# A nanobody against a Pedobacter discoidin domain-containing protein

Target, the discoidin domain-containing protein: MALYASPFSANNLAKGAKIKASNIRGKNFSVNNILDNNKETYWATTDNIHTAGLEIDLGTAKTFDIISLQEYIPLGQRIEEFNVEVFENNAWKKVYSGESIGAKSLIMLDKPLTAQKLRLNITKSPVCITLSEFGVYKKSL

Starting nanobody: QVQLVESGGALVQPGGSLRLSCAASGFTISNSFIRWYRQAPGKEREWVAGMDADGDDTSYEDSVKGRFTISRDDARNTVYLQMNSLKPEDTAVYYCNVFYNRDYWGQGTQVTVSS

Predicted starting complex, target first:
Amino acid sequence: MALYASPFSANNLAKGAKIKASNIRGKNFSVNNILDNNKETYWATTDNIHTAGLEIDLGTAKTFDIISLQEYIPLGQRIEEFNVEVFENNAWKKVYSGESIGAKSLIMLDKPLTAQKLRLNITKSPVCITLSEFGVYKKSL
Amino acid sequence: QVQLVESGGALVQPGGSLRLSCAASGFTISNSFIRWYRQAPGKEREWVAGMDADGDDTSYEDSVKGRFTISRDDARNTVYLQMNSLKPEDTAVYYCNVFYNRDYWGQGTQVTVSS
Repeated sequence: MALYASPFSANNLAKGAKIKASNIRGKNFSVNNILDNNKETYWATTDNIHTAGLEIDLGTAKTFDIISLQEYIPLGQRIEEFNVEVFENNAWKKVYSGESIGAKSLIMLDKPLTAQKLRLNITKSPVCITLSEFGVYKKSL
Repeated sequence: QVQLVESGGALVQPGGSLRLSCAASGFTISNSFIRWYRQAPGKEREWVAGMDADGDDTSYEDSVKGRFTISRDDARNTVYLQMNSLKPEDTAVYYCNVFYNRDYWGQGTQVTVSS
């Protein structure tokens, strides 16, 4: 089970990243909650904000091919459209578009990406946004 | 309808000052990342200055640091760029950018620094 259930390092390359959001519900819902490896804490927007962006600075350029996302499911799955961008050649480049995140979305990129800065853009949600975890990883083998 | 309208660009001599404005309508700038970019002839658009959504954290490209100041007036829903000690290399079209779930761009205002 363990050898085949973990095809990548447990090392979240986003650990220690600086994250900023376009909206935060309050002090208990800060963006740091998406990096604490605790599914009971989450970032949330205020009730009237249904679209938002996170800018994530990894500190240095990192190479990754896996992106992991989780919503805070006790409040229900709500994200209906999102995309991920990386900062490359002095511009933001979209590298993934998705329609849902849910309890866990594991995005396997076709090619490894090397970037320092990422954006997670939530572009459609019928209610305010929640996110409990964010990670980027490199395949182990 | 989201709109960003820049103004204040002009011809100015080296060492002079200008204040650019970016008036926003169709959304509230206090929940947005706010940035100024510029594009010189034949060059790629480049970031100049930025302000976080809460307005507490500002940043500047190295060549303008100490000379340019980004600010905003939430009551007027307007962003500013104060540009001092202008140099010929500051000549460019300056663009206001707002990001909260995607990028929104103004049409730009021309700044020309020439003797």

The site on the target combines strands and loops. Lys20 to Ile24 offers backbone for hydrogen bonding, Thr51 and Gly53 lie nearby, and Glu55, Arg119 and Asn121 form a polar, charged patch. All three of the nanobody's binding loops, the CDRs, reach this surface.

Structures and outcomes alike are computed here, and none is measured. Numbering runs sequentially along each chain, without an antibody scheme. Each step makes substitutions in the template, the best binder so far.

## CDR3 and CDR1 beside target Ser22 and Asn23

Step 1 is Tyr100→Trp in CDR3, where the tyrosine's backbone hydrogen-bonds to target Ser22 and Gly53. The variant shows essentially unchanged predicted binding, and the template stays. Tryptophan keeps those bonds and adds one to target Thr51, apparently worth little.

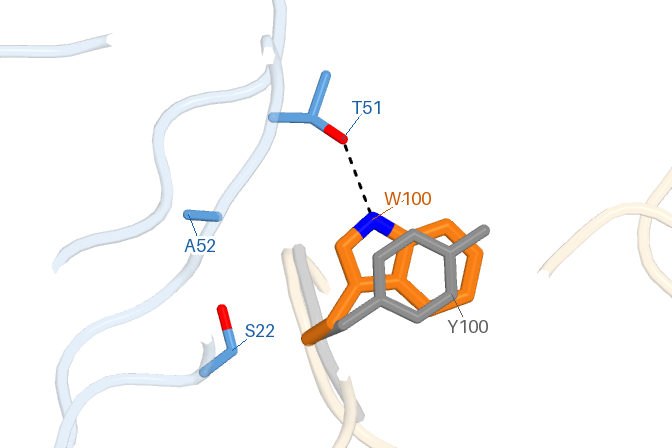
Tyr100→Trp beside target Ser22, Thr51 and Ala52, with the old side chain gray, the new one orange and target residues blue. These views use one predicted model apiece and draw its polar contacts as dashes; the discussion ignores those that don't recur across predictions.

Step 2 is Asn31→Tyr + Tyr100→Arg, pairing the same position with a CDR1 asparagine that hydrogen-bonds to target Asn23. The interface is predicted to bind better, and this becomes the template. Tyr31 rests against target Asn23 and Ile49, while Arg100 retains only the Gly53 backbone bond. Either substitution could be responsible.

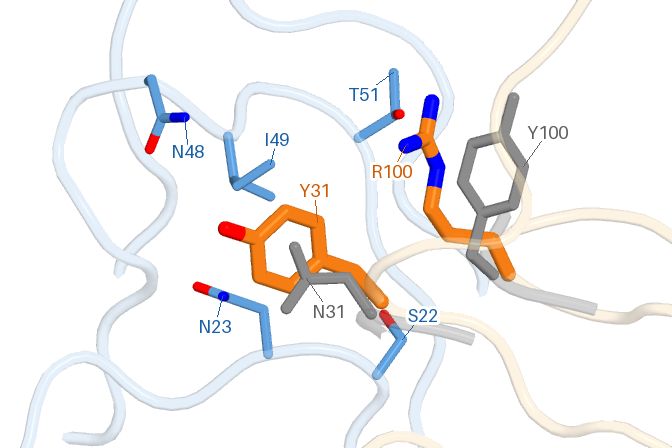
Asn31→Tyr + Tyr100→Arg near target Ser22, Asn23, Ile49 and Thr51.

## Around target Lys20, Arg119 and Thr51

Step 3 is Asp57→Lys + Asp103→Lys. These aspartates, in CDR2 and CDR3, form salt bridges with target Lys20 and Arg119, respectively. Given both lysines, the binder is expected to bind far worse, and it has no reliable modelled position. Putting positive charges opposite positive charges probably turns attraction into repulsion.

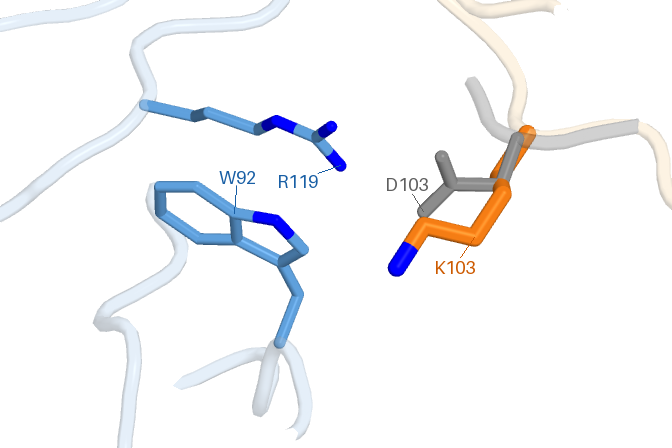
Asp103→Lys near target Trp92 and Arg119, with the variant laid onto the earlier design's pose.

Step 4 is Ala53→Phe + Phe99→Gly. Ala53 in CDR2 touches target Ser22, and Phe99 in CDR3 lies across target Gly53, Glu55, Arg119 and Asn121. In the prediction, this binder falls far short of the template, with no dependable placement. Losing the central ring, crowding CDR2 or both could explain it.

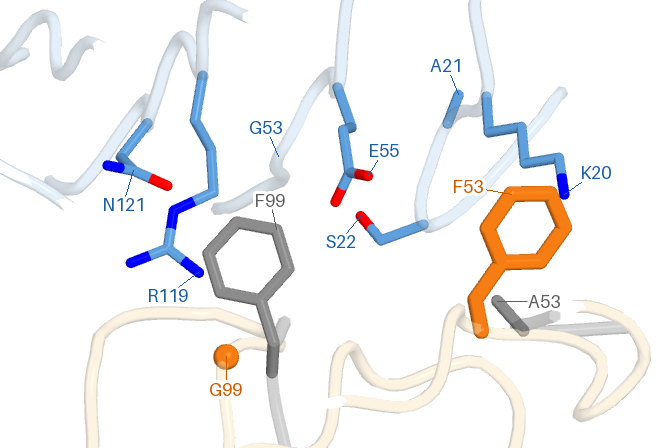
Ala53→Phe + Phe99→Gly near target Ser22, Gly53, Glu55 and Arg119.

Step 5 is Asn101→Asp, at a CDR3 position nestled against target Thr51, Ala52 and Thr123. The computed verdict is improved binding, and Asp101 is carried forward. It touches the same residues, while binder Arg100 regains the backbone bond to target Ser22. Since the shape hardly changes, the new charge may help settle the loop.

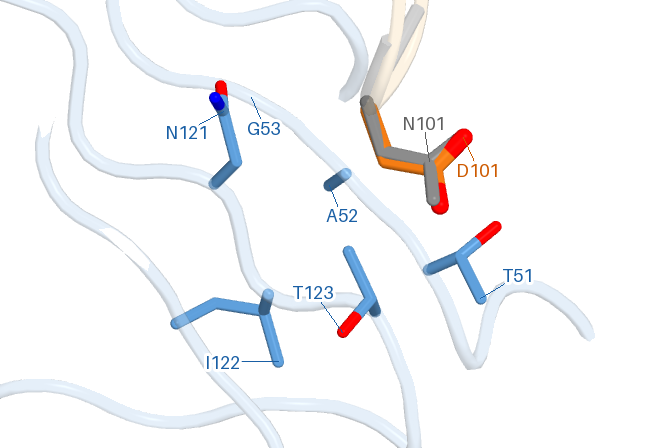
Asn101→Asp beside target Thr51, Ala52 and Thr123.

Step 6 is Phe33→Ile + Arg35→Gly + Phe99→His + Arg100→Lys. In CDR1, Phe33 covers target Lys20 to Ser22 and Arg35 pairs with target Glu55. Phe99 covers the polar patch, and Arg100 makes its backbone bonds. On this prediction, binding would be much weaker. Ile33 keeps its contacts and His99 hydrogen-bonds to target Arg119 and Asn121, but the salt bridges from binder positions 35 and 52 disappear, as does position 100's bond to target Ser22. Those losses plausibly outweigh new framework contacts.

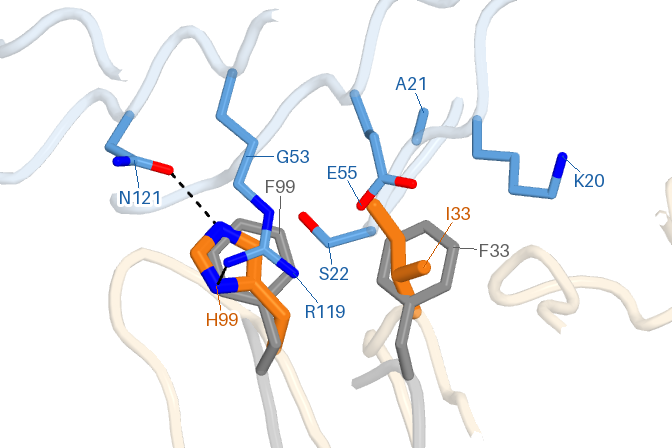
Phe33→Ile + Phe99→His near target Lys20, Ser22, Arg119 and Asn121.

## CDR1 along target Lys20 to Ile24

Step 7 is Tyr31→Asn, reverting a residue that now leans on target Ile49. The variant shows about the same predicted binding, so the template keeps tyrosine. Asparagine also reaches Ile49 and hydrogen-bonds to target Asn23. The ring seems dispensable, which suggests that Arg100 supplies the gain in step 2.

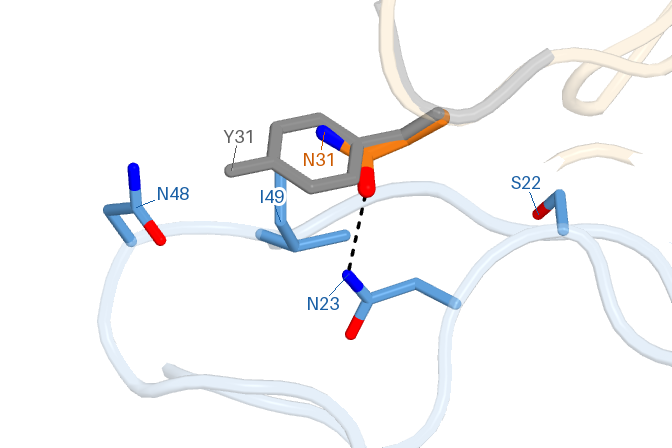
Tyr31→Asn beside target Asn23, Asn48 and Ile49.

Step 8 is Tyr31→Phe + Ser32→Met + Asp52→Gln + Asp103→Tyr. Tyr31 contacts target Ile49, Ser32 grazes target Ser22, and the aspartates pair with target Lys20 and Arg119. The interface is predicted to bind far worse, and no trustworthy arrangement emerges. As in step 3, removing acidic partners is a likely cause, though it is not isolated.

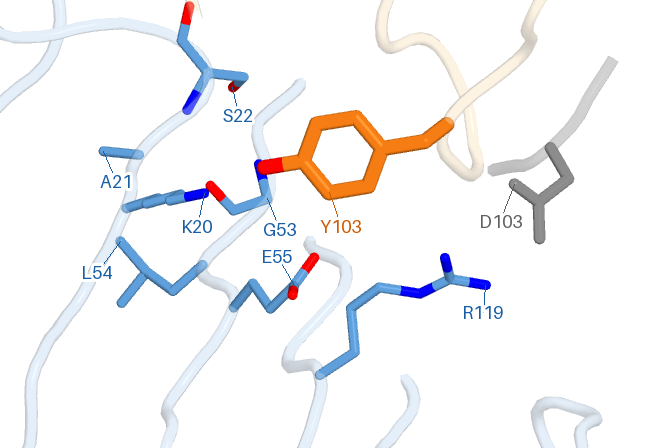
Asp103→Tyr with target Gly53, Leu54, Glu55 and Arg119.

Step 9 is Tyr31→Asn + Ser32→Gln + Phe33→Leu + Phe99→Tyr. The CDR1 residues meet target Ile49 and Lys20 to Ser22, while Phe99 lies on the polar patch. With these substitutions the binder is expected to bind better, and all enter the template.

Asn31 and Leu33 now bond backbone to backbone with target Ile24 and Ser22, respectively, and Gln32 hydrogen-bonds to the Ser22 backbone. Tyr99 keeps a ring against target Gly53 and Arg119 while hydrogen-bonding to Asn121 and the Leu54 backbone. Better pairing with the target's backbone probably helps, but no single substitution can take the credit.

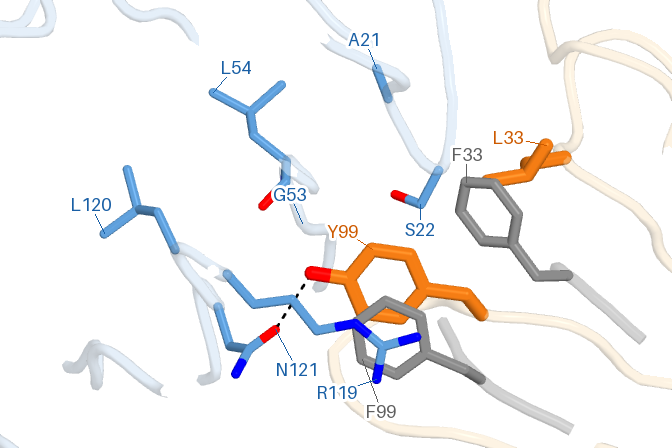
Phe33→Leu + Phe99→Tyr near target Ser22, Leu54, Arg119 and Asn121.

## CDR3 across target Gly53 and Glu55

Step 10 is Gln32→Ser + Arg35→Tyr + Arg100→Met + Asp101→Met. In order, the old residues engage the target's Ser22 backbone, Glu55, the Gly53 backbone, and Thr51 with Thr123. The modelled binder underperforms the template by a wide margin. The methionines preserve the local contacts, but Ser32 only brushes the target, Tyr35 trades a salt bridge for a hydrogen bond, and Asn31 loses its bonds to target Ile24. A loosened CDR1 may be the cost.

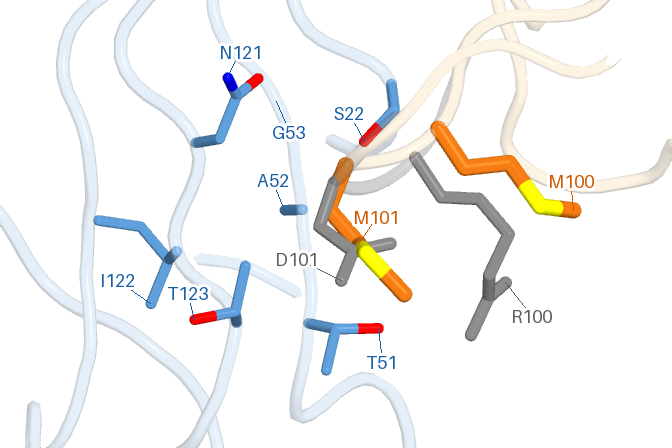
Arg100→Met + Asp101→Met near target Thr51, Ala52, Gly53 and Thr123.

Step 11 is Tyr99→Asn + Arg100→Leu, replacing the ring bonded to target Leu54 and Asn121 and its neighbour bonded to target Gly53. The computed verdict is severely impaired binding. Both new residues make only glancing contact. Asparagine is probably too short to replace the ring, which could let the adjoining backbone drift away.

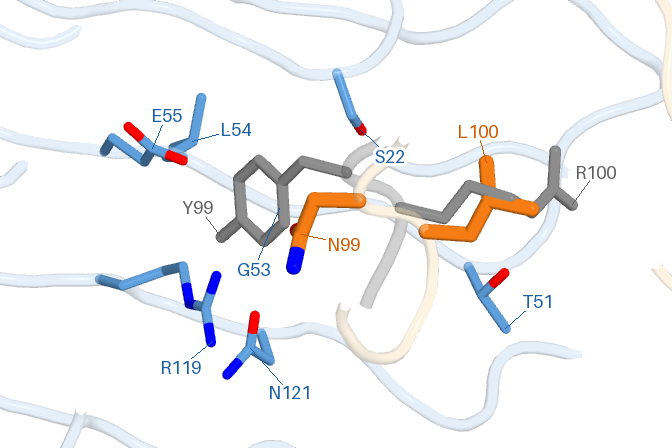
Tyr99→Asn + Arg100→Leu near target Gly53, Leu54, Arg119 and Asn121.

Step 12 is Leu33→Phe + Tyr99→Leu. Leu33 lies along target Lys20 to Ser22, and Tyr99 bonds into the polar patch. On this prediction, the pair would weaken binding greatly. Phe33 keeps the Ser22 backbone bond, but Leu99 makes contact without hydrogen bonds, and Asn31 lets go of target Ile24. Earlier templates tolerate Phe33, so losing tyrosine is the likelier cause.

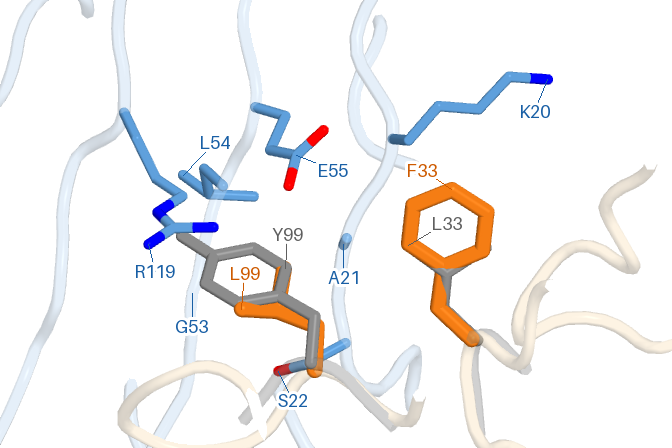
Leu33→Phe + Tyr99→Leu near target Lys20, Ser22, Gly53 and Arg119.

Step 13 is Ser30→Thr + Leu33→Gly + Tyr99→Thr + Arg100→Asn. Ser30 skims target Asn23, while the others hold the target around Ser22, Leu54 and Gly53. Given this set, the binder is expected to bind far worse, and its placement is uncertain. Shrinking positions 33 and 99 together plausibly removes too much contact surface.

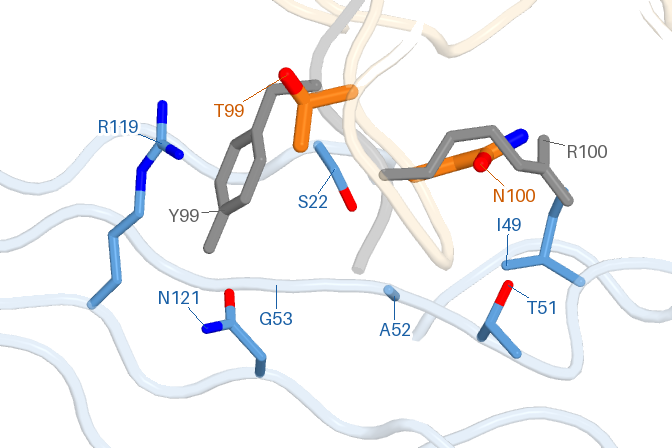
Tyr99→Thr + Arg100→Asn near target Ser22, Gly53 and Arg119, with the variant laid onto the earlier design's pose.

## The flanks at target Lys20 and Thr51

Step 14 is Leu33→His + Asp52→Trp + Asp54→Met + Asp101→Trp. Leu33 follows target Lys20 to Ser22, Asp52 pairs with target Lys20, Asp54 touches target Ile24, and Asp101 meets target Thr51 and Thr123. The binder is predicted to fall far below the template. Every new side chain finds contact, but the Lys20 salt bridge and CDR1's backbone pairing are gone. Bulk appears to be a poor replacement for them.

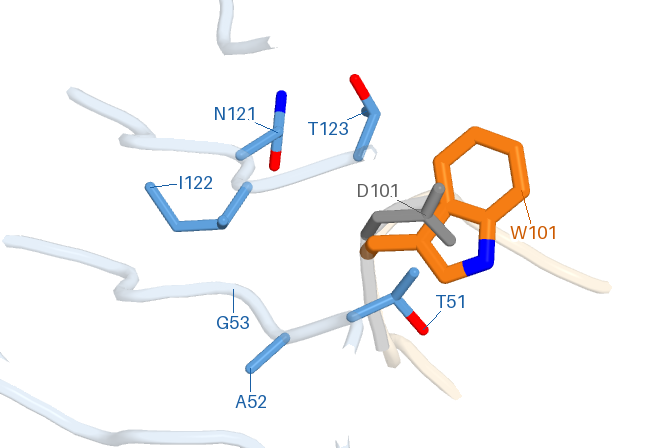
Asp101→Trp beside target Thr51, Ala52 and Thr123.

Step 15 is Arg100→Trp, where arginine's only steady contact is its backbone bond to target Gly53. The computed verdict is impaired binding, and arginine stays. Tryptophan keeps that bond, adds hydrogen bonds to target Ser22 and Thr51, and rests on target Ile49, so the contacts do not explain the loss.

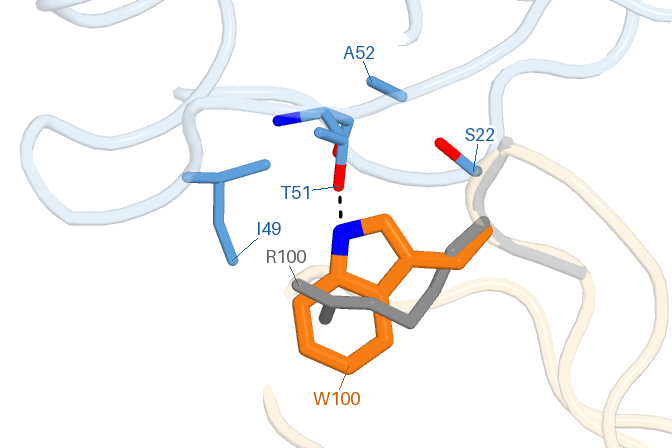
Arg100→Trp beside target Ser22, Ile49, Thr51 and Ala52.

## The whole interface

The best design comes from step 9 and is predicted to bind far better than the start, with a confidently modelled interface. It carries Ser32→Gln + Phe33→Leu + Phe99→Tyr + Tyr100→Arg + Asn101→Asp, with position 31 back at asparagine.

Its sequence: QVQLVESGGALVQPGGSLRLSCAASGFTISNQLIRWYRQAPGKEREWVAGMDADGDDTSYEDSVKGRFTISRDDARNTVYLQMNSLKPEDTAVYYCNVYRDRDYWGQGTQVTVSS

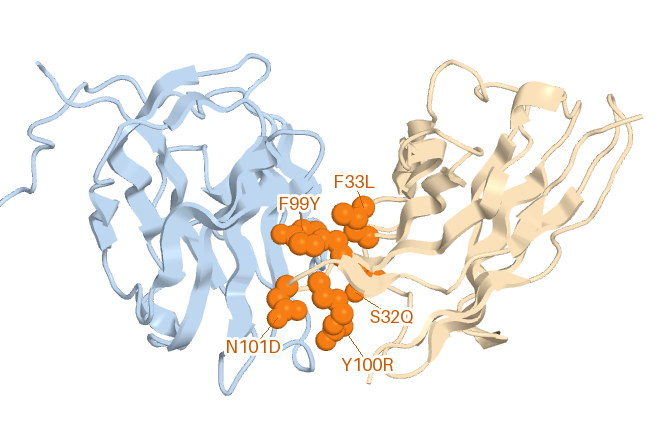
The final complex, with the target pale blue, the binder pale orange and side chains that differ from the start as orange spheres.

The predictions favor a binder that pairs with this target's backbone and complements its charges. In CDR1, the preferred combination is the amides Asn31 and Gln32 with hydrophobic Leu33, lying along target Lys20 to Ile24. In CDR3, they favor a large aromatic ring at 99, with tyrosine offering both packing and hydrogen bonds. Arginine does better than tryptophan at 100, and aspartate better than asparagine at 101.

They also favor keeping binder Arg35 opposite target Glu55, binder Asp52 opposite target Lys20, and binder Asp103 opposite target Arg119. They argue against removing or reversing those charges, shrinking position 99, or exchanging CDR1's backbone bonds for bulk, although each of these warnings rests on substitutions made in combination.